User: The target is a ribbon-helix-helix CopG domain-containing protein from Limosilactobacillus. How does the starting nanobody sit on it?

Target: MPKQTTIRLPIELTQSVDELAERLGFSRSDIIKTAILRYLLTDRLNDFNETTVGSGNFVRTVIYLNDNLKGYLKQLSSATNTSINALIIYATLKTCDHYSKLLTELGL

Starting nanobody: EVQLVESGGGLVQPGGSLRLSCTASGMTGSILAMGWYRQAPGNQRELAATILNNGFLKYADSVKGRFTISRDKNTVYLQMNSLKPEDTAVYYCHLVSLSSGLTIPQYWGQGTQVTVSS

Predicted structure:
């Protein structure tokens, strides 16, 4: 059963997520879950940097993750001494940067 | 099997320095991170410093400016300067490997005692 997971994203990042989501026909949650899959499961923090973004204002966002994915994020968080929230911010930044560039290159 | 061999602990006076080292062997995968955690009597184990494979560094606030972590291949070092009595603890080498599954294998050394006492 998917479990509710609450995250806090910088408002500036959330705006970028929502813009990308509109271009793709996705929800905000879809973009964030895509980010987790690509940059936390697949790429395993190859370019990780713990980023401070924006003015310090945050938006609460809820996503639903199954027990296996949530367990993996807890392990990654423990192994790197980095909060799950910070890991998701990293992944979401990478996702917005990558896919915004890709869609522009493809004329989408 | 992964083995972590630590050295460099000991007894020093306040203001002194020690250099810890830890060498990993028996790795079957890539290293994501290496670092040092410490545990004083009666306390939980806490991060002292860690270095990720991409060079990203993390330090506990209590050691910033006094401790420097570095890594050369499978060996991680912790240079500890301006040591204080509150740095007294067992220091454990920590290694995080990558795997193909949904697990993040972590390995711990046996620990080396650091005692800062006048």
């Amino acid at each position: 059963m998917p479990k509710q997971t609450t995250i806090r994203l910088p408002i500036e990042l959330t705006q970028s997520v929502d813009e990308l989501a509109e271009r793709l026909g996705f929800s905000r949650s879809d973009i964030i879950k895509t980010a987790i899959l690509r940059y936390l499961l697949t790429d395993r923090l190859n370019d990780f940097n713990e980023t401070t973004v924006g003015s310090g204002n945050f938006v609460r966002t809820v996503i639903y993750l199954n027990d296996n994915l949530k367990g993996y994020l807890k392990q990654l968080s423990s192994a790197t001494n980095t909060s799950i929230n910070a890991l998701i911010i990293y992944a979401t930044l990478k996702t917005c940067d990558h896919y915004s560039k890709l869609l522009t290159e493809l004329g989408l | 099997e992964v083995q972590l061999v630590e050295s460099g602990g000991g007894l020093v006076q306040p203001g002194g320095s020690l250099r810890l080292s830890c060498t990993a062997s028996g790795m079957t995968g890539s290293i994501l991170a290496m670092g040092w955690y410490r545990q004083a009597p009666g306390n939980q184990r806490e991060l002292a410093a860690t270095i990720l494979n991409n060079g990203f560094l993390k330090y506990a606030d209590s050691v910033k400016g006094r401790f420097t972590i570095s890594r050369d291949k499978n060996t991680v070092y912790l240079q500890m300067n301006s040591l204080k009595p509150e740095d007294t603890a067992v220091y454990y080498c920590h290694l995080v490997s990558l795997s193909s599954g949904l697990t993040i294998p972590q390995y711990w050394g046996q620990g080396t005692q650091v005692t800062v006492s006048s």

Expert: Its CDR2 lies against the target loop at F48, N49 and E50, while CDR3 reaches target R44 and the helix bearing Y72, Q75, L76 and A79. Numbering is sequential along each chain, not by an antibody scheme. All structures and binding effects are computed and scored by a model, not measured. Each mutant is built on and compared with the best design so far, the reference.

User: What happens with L to E at position 32, L to P at position 52 and I to F at position 104?

Expert: Binder L32 grazes target R44, L76 and T80, L52 rests on target F48, and I104 on the helix. The mutant is far inferior by the score. It has no reliable pose, so contacts cannot explain why.

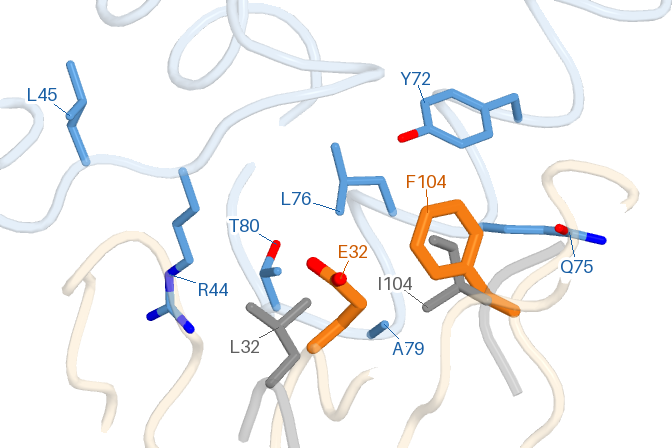
Substitutions I to F at position 104 and L to E at position 32 near target R44, Y72 and L76, with old side chains gray, new ones orange and target residues blue. Only one of the repeated predictions is pictured each time, with dashes for its possible hydrogen bonds; the text goes by what most predictions agree on, which may be fewer bonds.

User: And G to S at position 101 with L to P at position 102?

Expert: G101's backbone hydrogen-bonds to target R44; L102 contacts target Y72 and Q75. The pair is predicted to weaken binding. Both replacements only skim those partners, perhaps because they restrict the loop's shape.

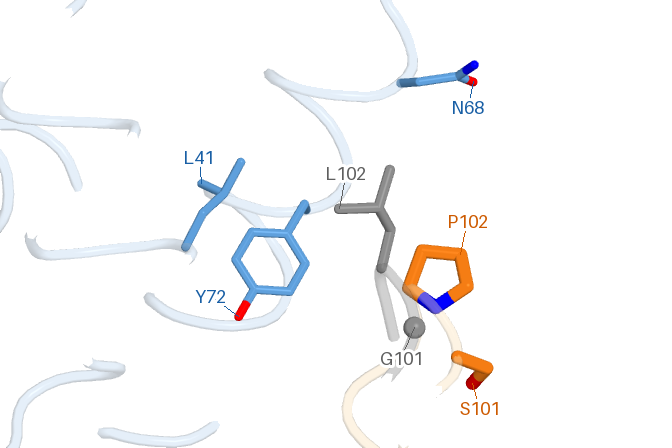
L to P at position 102 and G to S at position 101, near target Y72.

User: S to L at position 99 with Q to M at position 106?

Expert: S99's backbone bonds to target R44, and Q106 touches target A79. Severe destabilization of the complex is predicted, with no dependable pose to interpret.

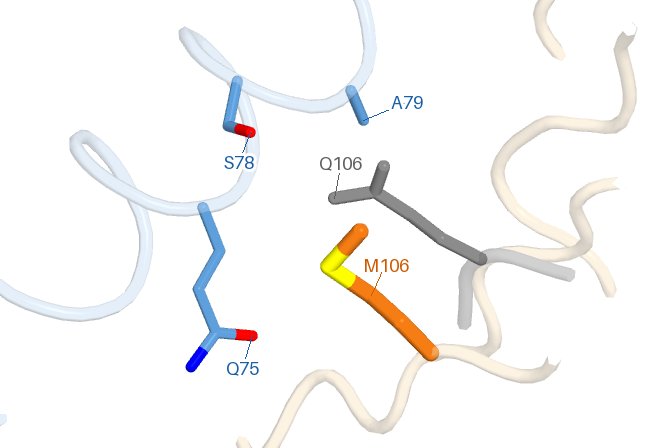
Q to M at position 106, near target S78 and A79.

User: N to G at position 54 with L to S at position 98?

Expert: N54 bonds to target F48's backbone, and L98 leans on target R44. Superior by the score, this mutant becomes the reference. Both new residues make little contact, but binder L32 gains target T42 and L45, and binder S99 switches from target R44 to T42. Smaller side chains may let the loops settle differently.

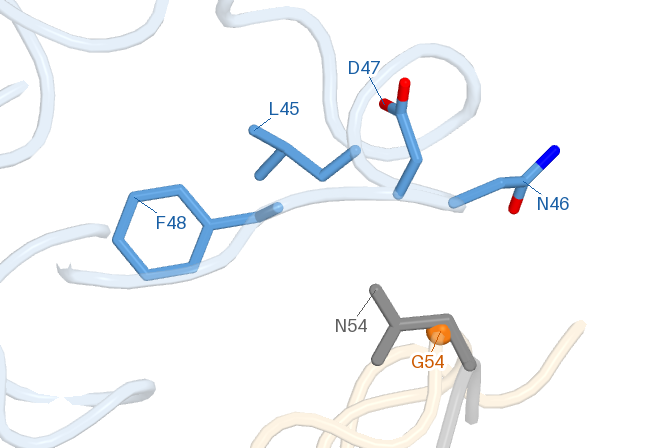
N to G at position 54, near target N46 and F48.

User: F to Q at position 56, S to L at position 98 and I to V at position 104?

Expert: F56 covers target F48 through E50, S98 brushes target T42, and I104 meets the helix. The substitutions are predicted to be tolerated, without gain, so the reference stays. Q56 hydrogen-bonds to target E50, L98 regains target R44, and V104 keeps the helix contacts, suggesting an even trade.

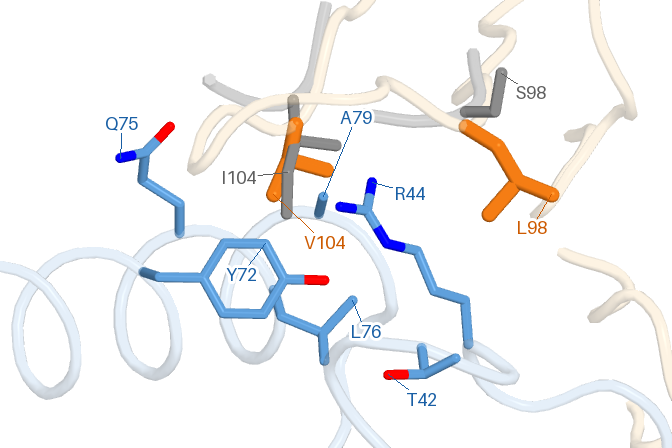
I to V at position 104 and S to L at position 98, near target R44 and Y72.

User: S to A at position 99 with I to H at position 104?

Expert: S99 bonds to target T42, and I104 sits against target Y72, Q75 and L76. This pair is predicted to be highly damaging. No trustworthy pose emerges, though polar histidine may suit that largely hydrophobic patch poorly.

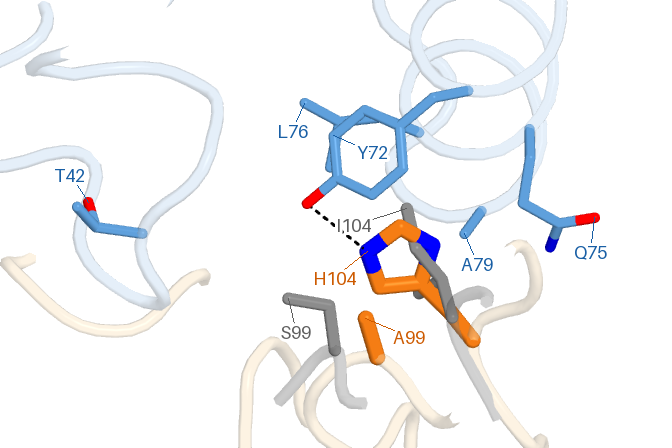
I to H at position 104 and S to A at position 99, near target T42 and L76.

User: L to K at position 32 with G to V at position 101?

Expert: L32 contacts target T42, L45 and T80; G101 grazes target Y72. Predicted binding weakens. K32 bonds to target D43's backbone and touches L76, while V101 adds little. Placing a charge beside target leucines could be costly.

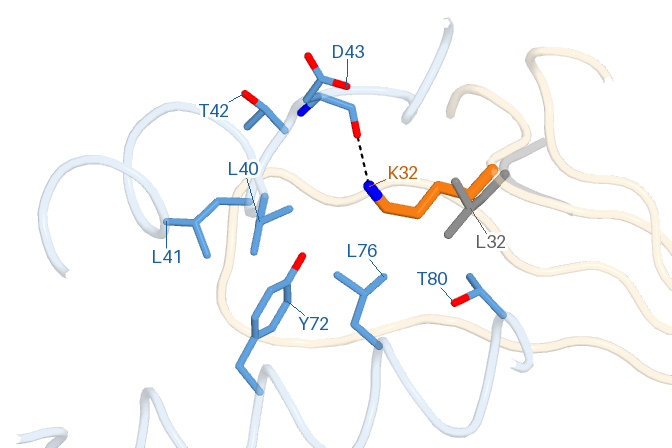
L to K at position 32, near target D43 and L76.

User: L to Y at position 52 with G to T at position 54?

Expert: L52 lies against target F48 and T80; G54 hardly reaches target N46. By the score, this is greatly inferior. Y52 bonds to target T80's backbone but leaves F48, and T54 meets target N46. Extra bulk may crowd CDR2.

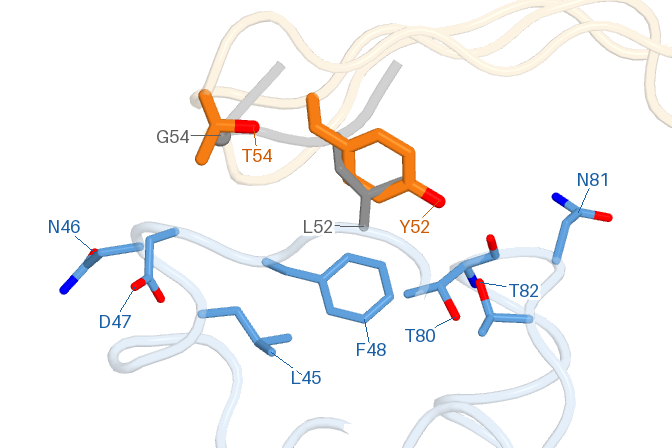
L to Y at position 52 and G to T at position 54, near target N46, F48 and T80.

User: L to N at position 32 with Q to W at position 106?

Expert: L32 rests on target T42, L45 and T80, and Q106 on target A79. The pair is predicted to destabilize the complex sharply. Its pose is too uncertain to supply a reason.

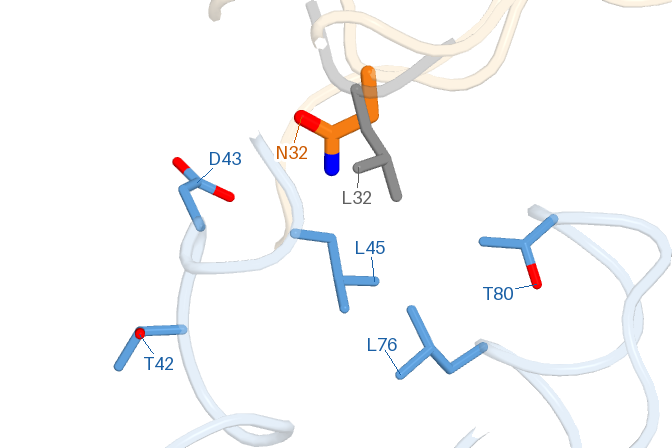
L to N at position 32, near target T42 and L45.

User: L to F at position 102 with Q to M at position 106?

Expert: L102 lies on target N68 and Y72, and Q106 on target A79. The score is essentially unchanged, and the reference stands. F102 adds target L69 and M106 retains target A79, so both seem adequate stand-ins.

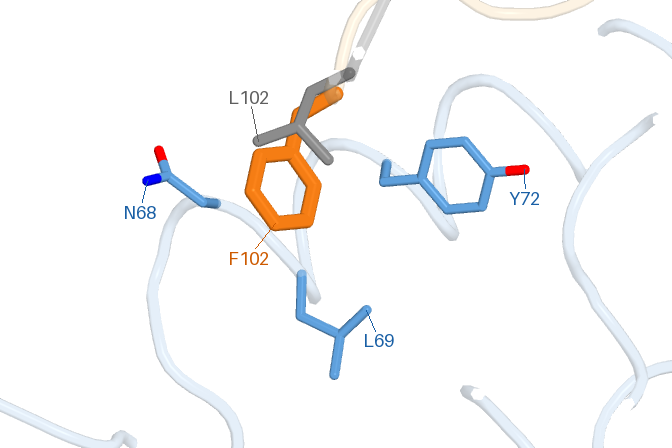
L to F at position 102, near target N68, L69 and Y72.

User: G to F at position 54 with S to V at position 99?

Expert: G54 skims target N46; S99 bonds to target T42 and touches Y72. Binding is predicted to weaken greatly. Without a credible pose, crowding is only a guess.

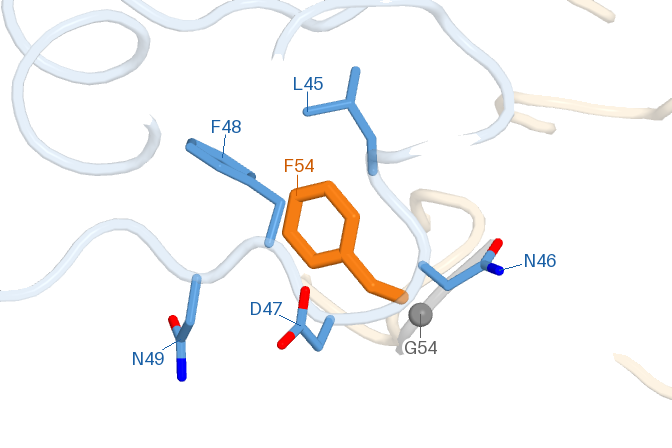
G to F at position 54, laid onto the reference pose near target N46 and F48.

User: G to K at position 54 with F to L at position 56?

Expert: G54 brushes target N46, and F56 spans target F48 through E50. The mutant is inferior by the score. K54 reaches target N46 and D47, but L56 keeps only target F48, and binder L32 loses target L45. Those losses may outweigh the gain.

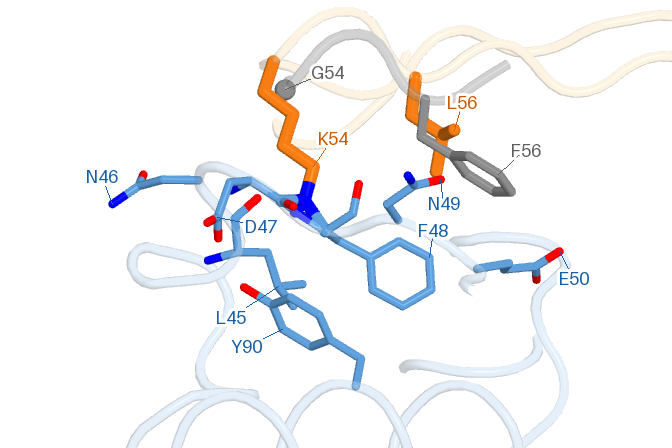
F to L at position 56 and G to K at position 54, near target D47 and F48.

User: F to T at position 56, S to G at position 99 and I to V at position 104?

Expert: F56 covers target F48 through E50, S99 bonds to target T42, and I104 meets the helix. The combination is predicted to strengthen binding and becomes the reference. T56 hydrogen-bonds to target N49 and the E50 backbone, G99 keeps a backbone bond to target T42, and V104 stays on the helix. Threonine may suit the polar loop, though no substitution is isolated.

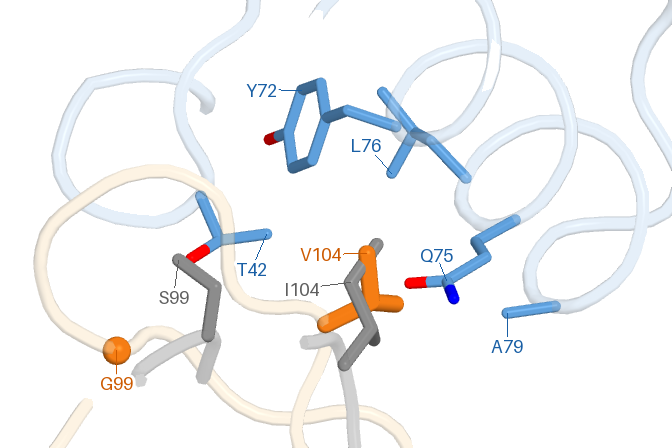
I to V at position 104 and S to G at position 99, near target T42 and L76.

User: G to R at position 54, G to N at position 99 and L to I at position 102?

Expert: G54 now pairs backbones with target F48, G99 bonds to target T42, and L102 contacts target N68 and Y72. The predicted effect is damaging. R54 lies on target D47 and F48 without the backbone bond, N99 bonds further to target T42, and I102 merely grazes target L41 and Y72. The lost bond and packing plausibly dominate.

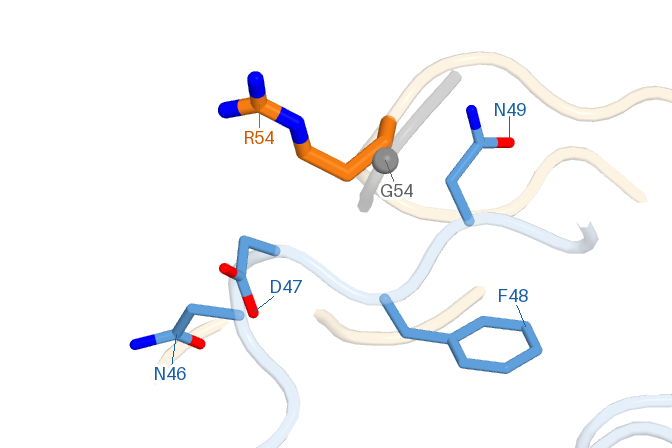
G to R at position 54, near target D47 and F48.

User: L to N at position 32, L to G at position 102 and V to I at position 104?

Expert: L32 touches target T42 and L45, while L102 and V104 share target Y72. The score rates this far inferior. N32 bonds to target T42's backbone, G102 nearly loses target Y72, and I104 adds target T42. Since earlier references carry I104, losing the leucines is the likelier cause.

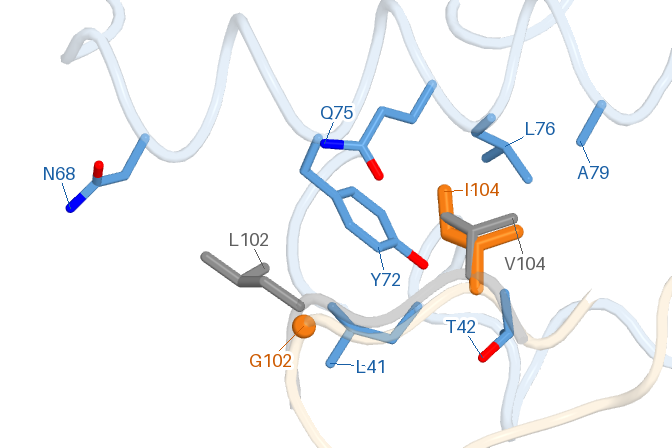
V to I at position 104 and L to G at position 102, near target N68 and Y72.

User: N to I at position 53 with G to F at position 54?

Expert: N53 bonds to the target backbone at L45 and F48, and G54 at F48. The complex is predicted to be strongly destabilized. I53 touches target L45, F54 moves to target E50, L87 and Y90, and binder K58 loses its salt bridge to target E50. CDR2 appears to be displaced.

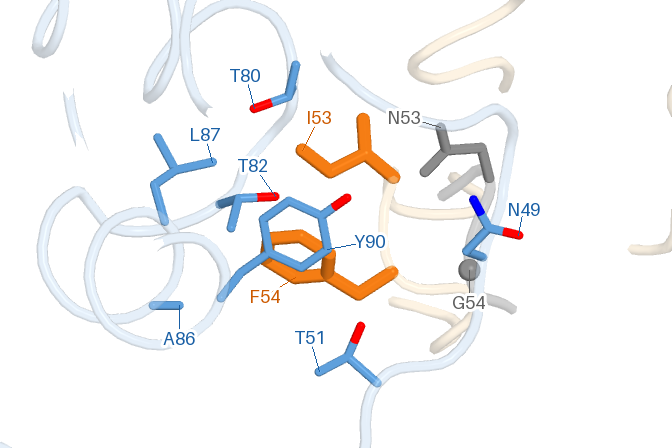
G to F at position 54 and N to I at position 53, with the old binder laid onto the new pose near target L87 and Y90.

User: G to L at position 99 with T to H at position 103?

Expert: Both original residues bond through their backbones to target T42. Weaker binding is predicted. L99 contacts target L41, T42 and Y72, and H103 bonds to target Q75, which apparently cannot replace the lost bonds.

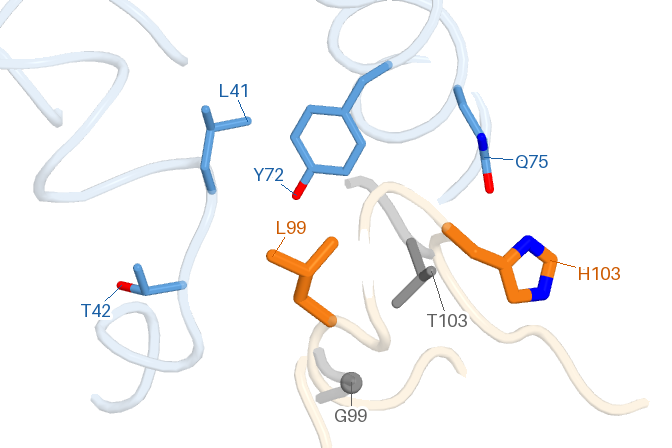
G to L at position 99 and T to H at position 103, near target T42 and Q75.

User: L to V at position 32 with N to S at position 53?

Expert: L32 rests on target T42 and L45; N53 bonds to the target backbone at L45 and F48. Predicted to be advantageous, this mutant becomes the reference. Those contacts persist, S53 adds target N46 and the D47 backbone, and the binder's G55 and T56 backbones bond to target N49. The smaller residues may let CDR2 nestle closer.

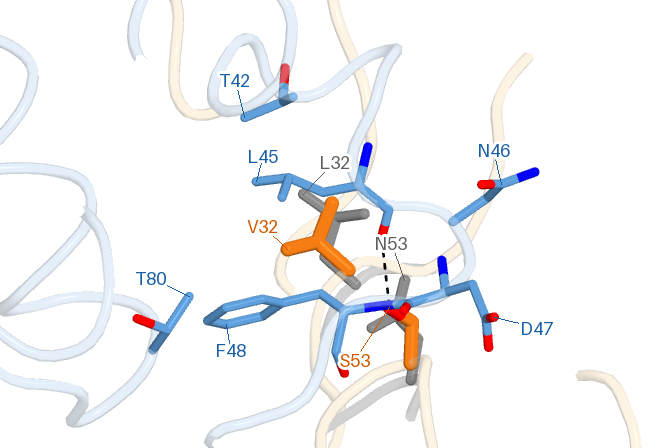
N to S at position 53 and L to V at position 32, near target L45, D47 and F48.

User: Which design is best overall?

Expert: This reference, which has a confidently modelled interface and is far superior to the start by the score: EVQLVESGGGLVQPGGSLRLSCTASGMTGSIVAMGWYRQAPGNQRELAATILSGGTLKYADSVKGRFTISRDKNTVYLQMNSLKPEDTAVYYCHLVSSGSGLTVPQYWGQGTQVTVSS

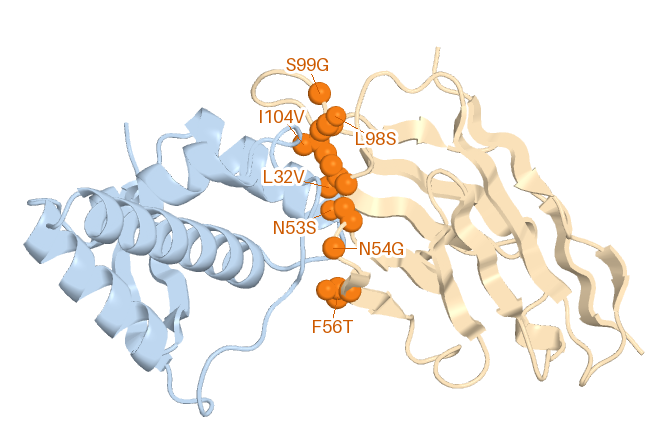
The whole final complex, target pale blue and binder pale orange, with side chains that differ from the start as orange spheres.

User: What does this target want from a binder?

Expert: The predictions favor a compact CDR2, with S53, G54, G55 and T56 hydrogen-bonding along the target loop from L45 to E50. Nearby, binder L52 covers target F48, K58 forms a salt bridge with target E50, and framework Y37 and L47 meet target N81. In CDR3, small S98 and the backbones of G99 and T103 engage target T42.

They also favor hydrophobic packing: V or L at position 32 against target L45, L or F at 102 against target Y72, and V or I at 104 against the helix.

They disfavor polar or charged residues at 32, replacing L52 or G54, anything larger than serine at 99, P, G or I at 102, and rings at 104. Because substitutions always come in groups, each preference is an inference.